# Fitting a minibinder to a Mycetocola head-tail adaptor protein

This site on the Mycetocola head-tail adaptor protein poses a mixed chemical problem. Its strands and loops present aromatic rings, methionines and aliphatic side chains beside charged and polar groups. A 66-residue helical minibinder has to cover the greasy surface without burying polar atoms that lack a partner.

Target: MTRRVSETADWFRFVSGGEDPHGQPIGSFAPAAPLPVLAVEEMTSTQPRTPGHDRLIRTATVYVPADSELSVHDRVSLRGRTYAVESEPRSWWHPSMGPMGMVVDLRHVQG

Starting binder: SSREEFKRFIDLLPSLADKFQEYEEKKADKEIEKLKNDFKKALSKGELDLDKLEEFTDEFERLKNQ

Predicted structure:
């Protein structure tokens, strides 16, 4: 029997230094820490920018353990791409088992 | 596709949790209890993917029907 190991991403915790005049976070990222990822959906869509030139938009949705400490603006490196945590992770709870994990929406960041 | 695999995982995870709850309300079973504990450990440690989740589901059904 082959033992399967779940995929591991790199998690970069955002350390806030406040906001710029446009309300964008200012800060830095902590060193990479491992983040187990139990399920992954990657999506690519196109958005026209100019006639004949499309902009690629990449997002991902991942399912992570319940005790993961991801928050908005953190970054996750997964499958060769760096993503920003787009929204507050959504916790999933079961009546008999308690915390089951979290669904996290990710948006690719251009480097 | 990864979209279908993700949806399958998200659907199957609570389904298996429901099955454990329902079975435990009806019967004390040491093999099922061990399987549940192994599942919870894999889930909390992040050592669970769709393939493994399907294995747990198949094993639950096998144990329920023995």
């Amino acid at each position: 029997m082959t033992r399967r190991v779940s995929e591991t991403a790199d998690w970069f915790r955002f350390v806030s230094g406040g906001e710029d005049p446009h309300g964008q976070p200012i800060g830095s990222f902590a060193p990479a820490a491992p983040l187990p990822v139990l399920a992954v959906e990657e999506m690519t869509s196109t958005q026209p920018r100019t006639p004949g030139h499309d902009r690629l938009i990449r997002t991902a949705t991942v399912y992570v353990p319940a005790d993961s400490e991801l928050s908005v603006h953190d970054r996750v490196s997964l499958r060769g791409r760096t993503y920003a945590v787009e929204s507050e992770p959504r916790s999933w709870w079961h009546p008999s088992m308690g915390p089951m994990g979290m669904v996290v929406d990710l948006r690719h960041v251009q480097g | 596709s990864s979209r279908e695999e993700f949806k399958r995982f998200i659907d199957l995870l609570p389904s298996l949790a429901d099955k454990f709850q329902e079975y435990e309300e009806k019967k004390a079973d040491k093999e099922i209890e061990k399987l549940k504990n192994d599942f919870k450990k894999a889930l909390s440690k992040g050592e669970l993917d769709l393939d493994k989740l399907e294995e747990f589901t198949d094993e639950f059904e096998r144990l329920k029907n023995q």

All structures and binding outcomes here are computed by a model, and none is measured. Each variant is built on and compared with the reference, the best design so far, which at first is the starting binder.

## S to Q at position 44

The binder's S44, in helix 2, grazes the target's P65 and D67. Is the effect of glutamine on predicted affinity positive, negative, or null?

Prediction: Essentially null. Q44 only brushes the same pair, so its extra length seems to find no use. The reference stays.

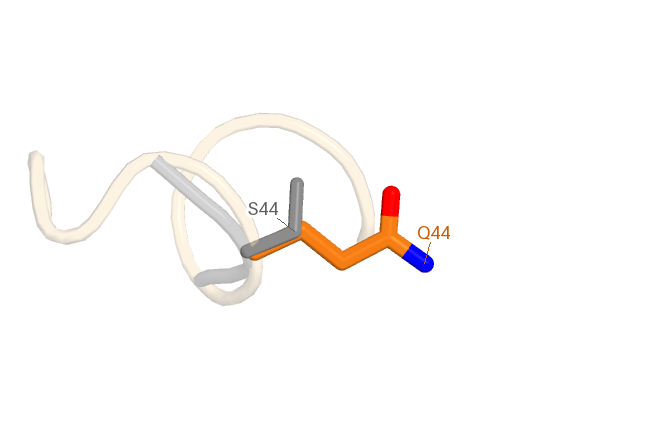
S to Q at position 44, with no target residue near enough to draw; close-ups show the old side chain in gray, the new one in orange and target residues in blue. These views use one predicted model apiece and draw its polar contacts as dashes; the discussion ignores those that don't recur across predictions.

## D to N at position 51

The binder's D51, in helix 3, forms a salt bridge with the target's R4. Would asparagine leave the modelled binding any different?

Prediction: No, essentially no different. N51 has no lasting target contact, while the binder's D49 settles against the target's V5. The bridge may be worth little, as is common where water competes for charges. The change is not kept.

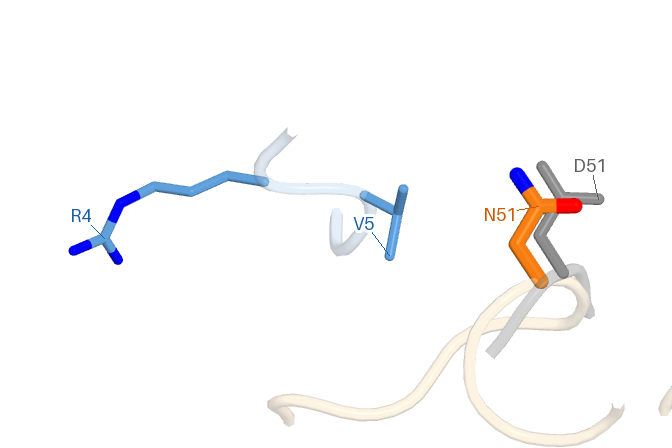
D to N at position 51, with the target's R4 and V5.

## Q to S at position 21

The binder's Q21, in helix 1, rests against the target's H94 and S96. Does serine help, hurt, or leave predicted binding alone?

Prediction: It is about neutral. S21 hydrogen-bonds to S96, but the binder's A17 and F20 lose touch with the target's M97. Gain and loss may cancel, and the reference stays.

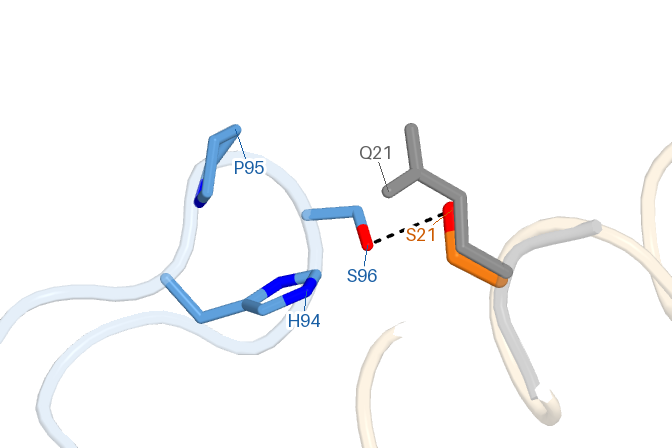
Q to S at position 21, with the target's H94, P95 and S96.

## L to K at position 48

The binder's L48, in the loop after helix 2, lies against the target's L38. Assess whether lysine damages modelled binding.

Prediction: It does, severely. The model cannot place this variant on the target with confidence, so there are no new contacts to read. A charge probably suits this hydrophobic spot poorly, and the leucine may also support the binder's own fold. L48 stays.

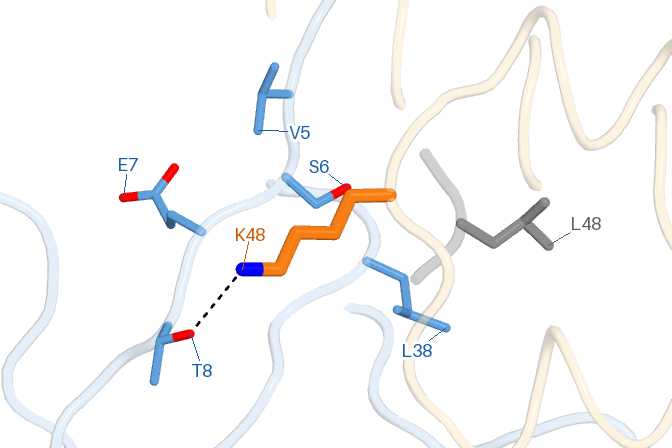
L to K at position 48, with the target's V5, S6, E7, T8 and L38.

## L to V at position 43

The binder's L43, in helix 2, touches the target's M100. How does valine rate as a modification to predicted binding?

Prediction: Neutral, most likely. V43 still reaches M100, and the binder's D49 picks up the target's V5. A shorter hydrophobic side chain appears to be enough, but the reference keeps leucine.

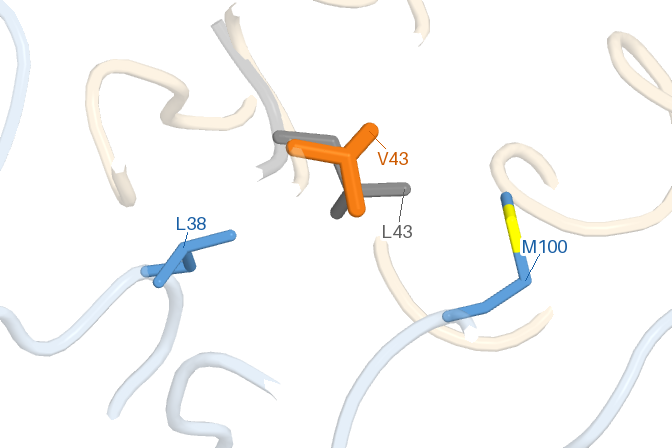
L to V at position 43, with the target's L38 and M100.

## D to V at position 51

The binder's D51 still pairs with the target's R4. Is the effect of valine on computed affinity positive, negative, or null?

Prediction: Null, or nearly so. V51 makes no persistent target contact. Both a polar and a nonpolar replacement give up the salt bridge without evident cost, which suggests it is dispensable. The reference stays.

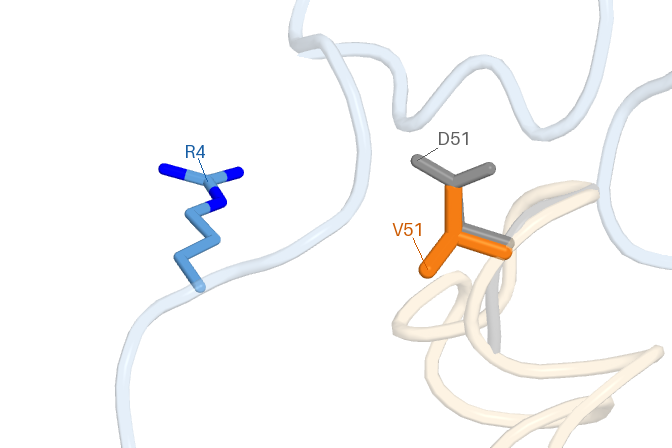
D to V at position 51, with the target's R4.

## S to G at position 44

The binder's S44 makes only glancing contact with the target's P65 and D67. Would glycine alter the expected binding?

Prediction: No, not appreciably. G44 skims the same residues. With glycine, serine and glutamine performing alike, this side chain seems to contribute little. The change is set aside.

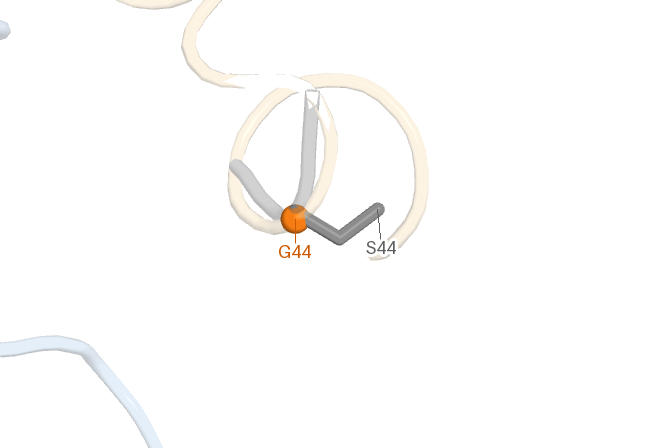
S to G at position 44, with no target residue near enough to draw.

## F to Y at position 6

The binder's F6, in helix 1, lies across the target's A39, V40, E41, T61 and V62. Rate tyrosine for predicted binding: helps, hurts, or neutral?

Prediction: Neutral. Y6 covers the same residues. The ring probably does the work, with the hydroxyl accommodated but adding nothing evident. F6 stays.

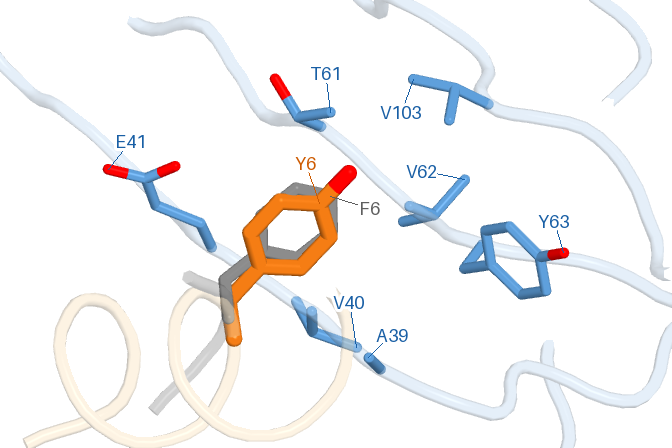
F to Y at position 6, with the target's A39, V40, E41, T61, V62, Y63 and V103.

## S to Q at position 44, E to N at position 47 and L to I at position 50

All three binder residues touch the target only lightly: S44 at P65 and D67, the loop residue E47 at R4 and S6, and L50 of helix 3 at L38. Assess whether changing them together damages modelled binding.

Prediction: It doesn't; binding improves. N47 lies against the target's R4 and hydrogen-bonds to the backbone of V5. The binder's G46 gains a backbone hydrogen bond to R4, and its D49 meets V5. Q44 and I50 remain marginal, near the target's P65 and L38 respectively.

A closer fit between the loop and the target's N-terminal segment is a plausible reason. Q44 alone is neutral and the other two changes are never isolated, so none can claim the credit. All three enter the new reference.

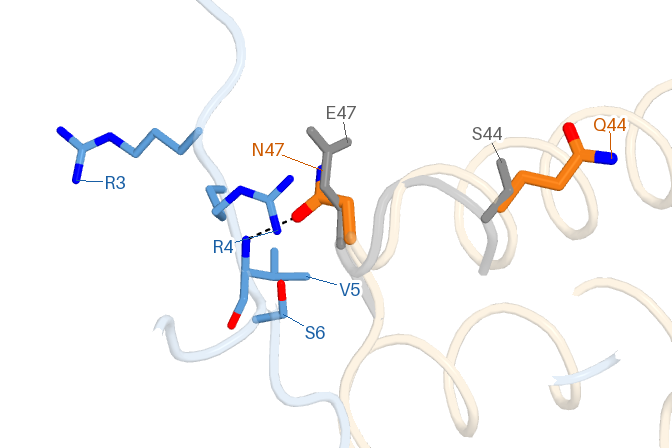
E to N at position 47 and S to Q at position 44, with the target's R3, R4, V5 and S6.

## D to T at position 49

The binder's loop residue D49 now sits against the target's V5. How does threonine rate as a modification to predicted binding?

Prediction: Harmful, most likely. T49 still touches V5, but the binder's G46 loses its hydrogen bond to the target's R4, and N47 lets go of both R4 and V5. Aspartate may help shape the loop in a way that branched threonine cannot. D49 stays.

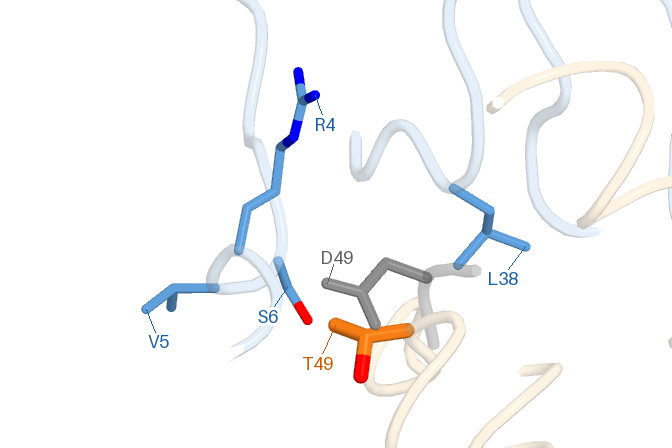
D to T at position 49, with the target's R4, V5, S6 and L38.

## Q to Y at position 21

The binder's Q21 lies against the target's H94 and S96. Is the effect of tyrosine on modelled affinity positive, negative, or null?

Prediction: Negative. Y21 keeps both contacts, but the binder's L48 comes away from the target's L38. Since serine is tolerated here, the bulky ring may be shifting how the binder sits. Q21 stays.

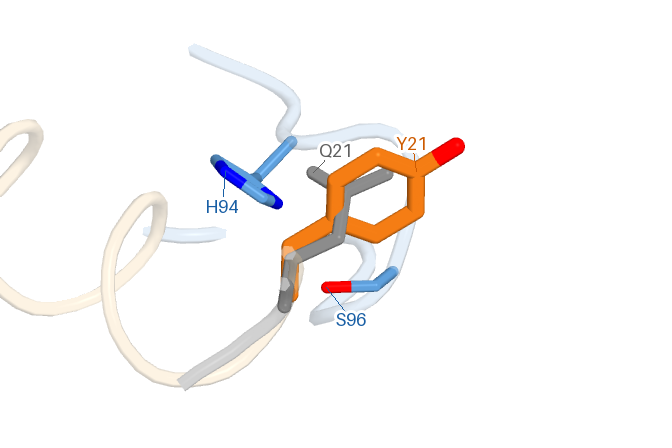
Q to Y at position 21, with the target's H94 and S96.

## D to E at position 18

The binder's D18, in helix 1, hydrogen-bonds to the target's H94. Would glutamate make predicted binding any different?

Prediction: Yes, weaker. E18 keeps the bond and the binder's L13 gains the target's W92, but the binder's G46 and N47 lose their hold on the target's R4 and V5. Fitting an extra methylene into the same pairing may displace the binder enough to loosen that distant loop. D18 stays.

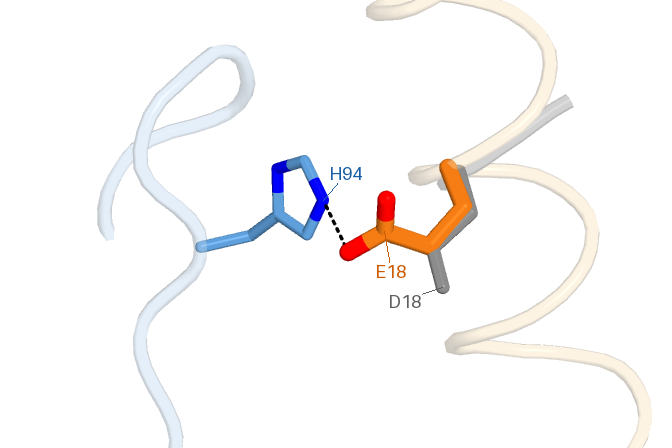
D to E at position 18, with the target's H94.

## D to S at position 29

The binder's D29, in the loop between helices 1 and 2, has no sustained contact with the target. Does serine help, hurt, or leave modelled binding alone?

Prediction: It helps. S29 makes no lasting contact either, so the contacts do not explain the gain. The change joins the reference.

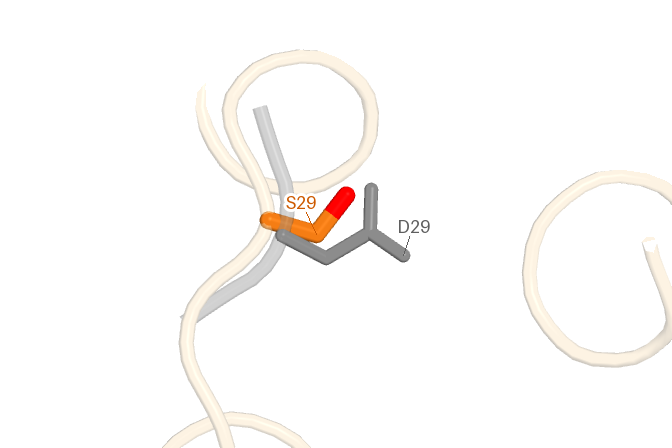
D to S at position 29, with no target residue near enough to draw.

## P to E at position 14

The binder's P14, within helix 1, rests on the target's W92. Assess whether glutamate damages predicted binding.

Prediction: It doesn't; binding strengthens. E14 still lies against W92. The binder's L13 also reaches W92, its F6 gains the target's Y63, and its S2 hydrogen-bonds to the backbone of the target's E42. The binder's N47 loses its bond to the target's V5.

Proline lacks the backbone NH that a helix uses for hydrogen bonding, so replacing it may let helix 1 seat better. E14 is carried forward.

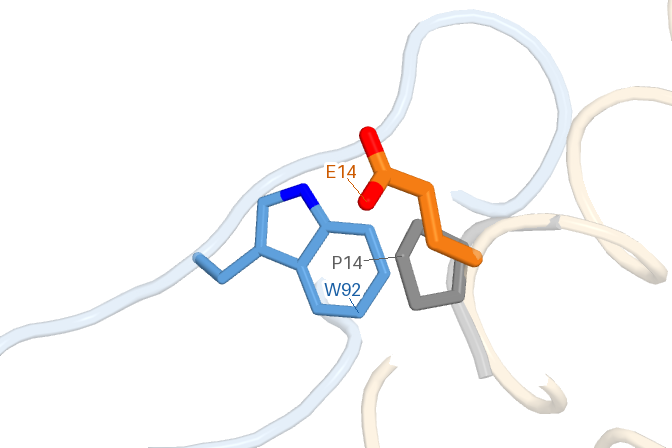
P to E at position 14, with the target's W92.

## L to A at position 13

The binder's L13, in helix 1, touches the target's Y63, W92 and M100. How does alanine rate as a modification to computed binding?

Prediction: Most likely beneficial, and by a large margin. A13 touches only W92, but its neighbours move in. The binder's E14 hydrogen-bonds to W92, L43 reaches the same ring, and F39 regains the target's M100. In exchange, the binder's S2, F6 and F9 lose contact with the target's E42, V62 and Y63 respectively.

Leucine probably crowds this spot, and a methyl group may let both helices close around the tryptophan. This variant becomes the reference.

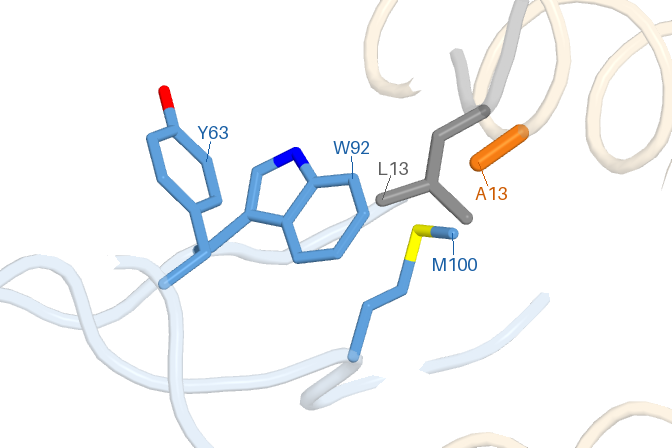
L to A at position 13, with the target's Y63, W92 and M100.

## I to M at position 10

The binder's I10, in helix 1, lies against the target's Y63. Is the effect of methionine on predicted affinity positive, negative, or null?

Prediction: Negative. M10 reaches both Y63 and W92, and the binder's S2, F6 and F9 recover the contacts just given up. However, its E14 loses the hydrogen bond to W92, and L43 leaves that ring. The longer side chain seems to crowd the tryptophan again, at a cost the added contacts do not repay. I10 stays.

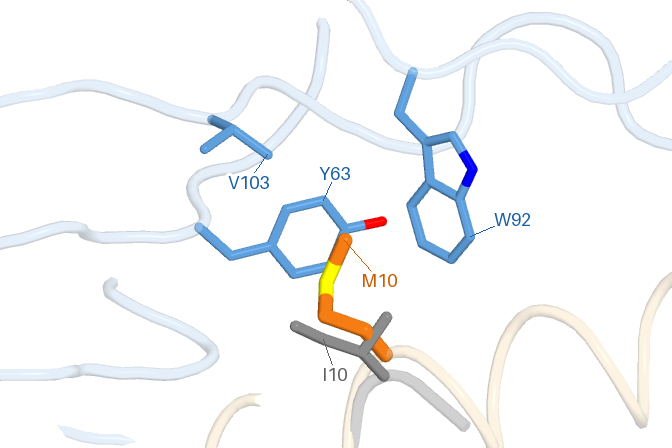
I to M at position 10, with the target's Y63, W92 and V103.

## F to Y at position 9, K to E at position 45 and D to N at position 49

The binder's F9, in helix 1, covers the target's L38 and A39. Its K45, in helix 2, grazes the target's P36, and its D49 now only brushes the target's S6. Would these changes together alter the modelled binding?

Prediction: Yes, it becomes far weaker. Y9 and E45 keep their predecessors' contacts, while N49 touches the target's V5 and hydrogen-bonds to its backbone. The binder's S2 and G46 gain hydrogen bonds to the target's E42 and S6, and I10 reaches W92. However, the binder's F39 leaves the target's M100, and L43 leaves W92.

Losing that hydrophobic packing by helix 2 may outweigh the gains, though no single change can be blamed. None is kept.

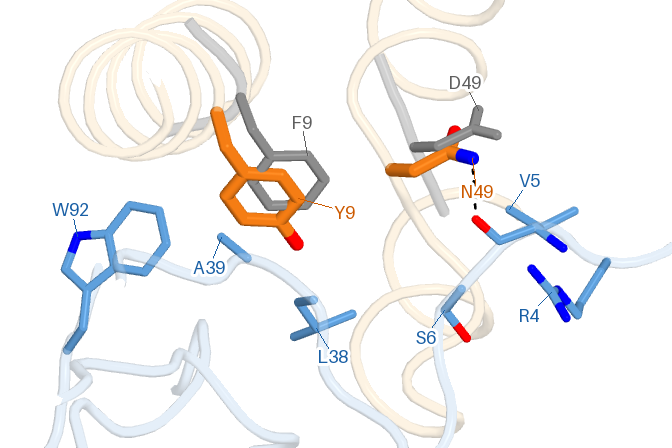
F to Y at position 9 and D to N at position 49, with the target's R4, V5, S6, L38, A39 and W92.

## The resulting design

The best design overall is the variant that introduces A13, which also carries E14, S29, Q44, N47 and I50. It is predicted to bind far better than the starting binder, and its interface is modelled with confidence.

Final binder: SSREEFKRFIDLAESLADKFQEYEEKKASKEIEKLKNDFKKALQKGNLDIDKLEEFTDEFERLKNQ

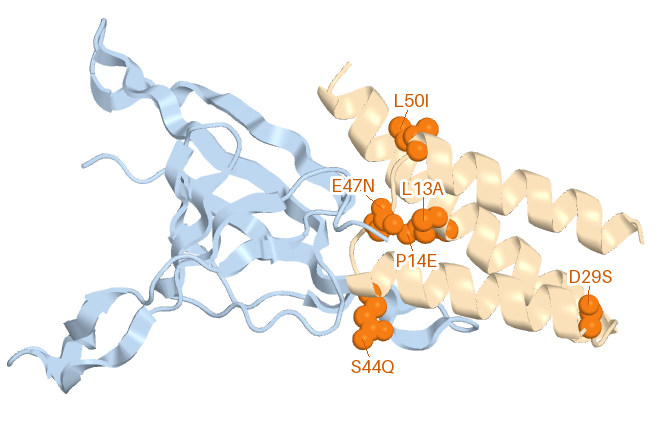
The whole final complex, with the target in pale blue, the binder in pale orange and the side chains that differ from the start as orange spheres.

## What this target wants from a binder

The predictions favor a close fit around the target's W92, M97 and M100. On the binder, that means a small residue at 13, glutamate rather than proline at 14, and hydrophobic side chains at 39 and 43. The binder's K36 and K40 also lie against M97, with K36 hydrogen-bonding to the target's S96.

Along the target's strands, the favored binder has an aromatic ring at 6 over A39, V40, E41, T61 and Y63, phenylalanine at 9 over L38 and A39, and isoleucine at 10 against Y63. Its R3 forms a salt bridge with the target's E41. At the target's H94, the model prefers a short aspartate at binder position 18 and a modest polar side chain at 21.

The predictions argue against lysine at binder position 48 and threonine at 49, although that loop holds no firm target contact in the final model. They also disfavor methionine at 10, glutamate at 18 and tyrosine at 21. Positions 44 and 51 appear permissive, and serine is favored at 29 for reasons the contacts do not reveal. Above all, the predictions favor leaving room for both helices to meet the target's W92, even at the price of contacts elsewhere.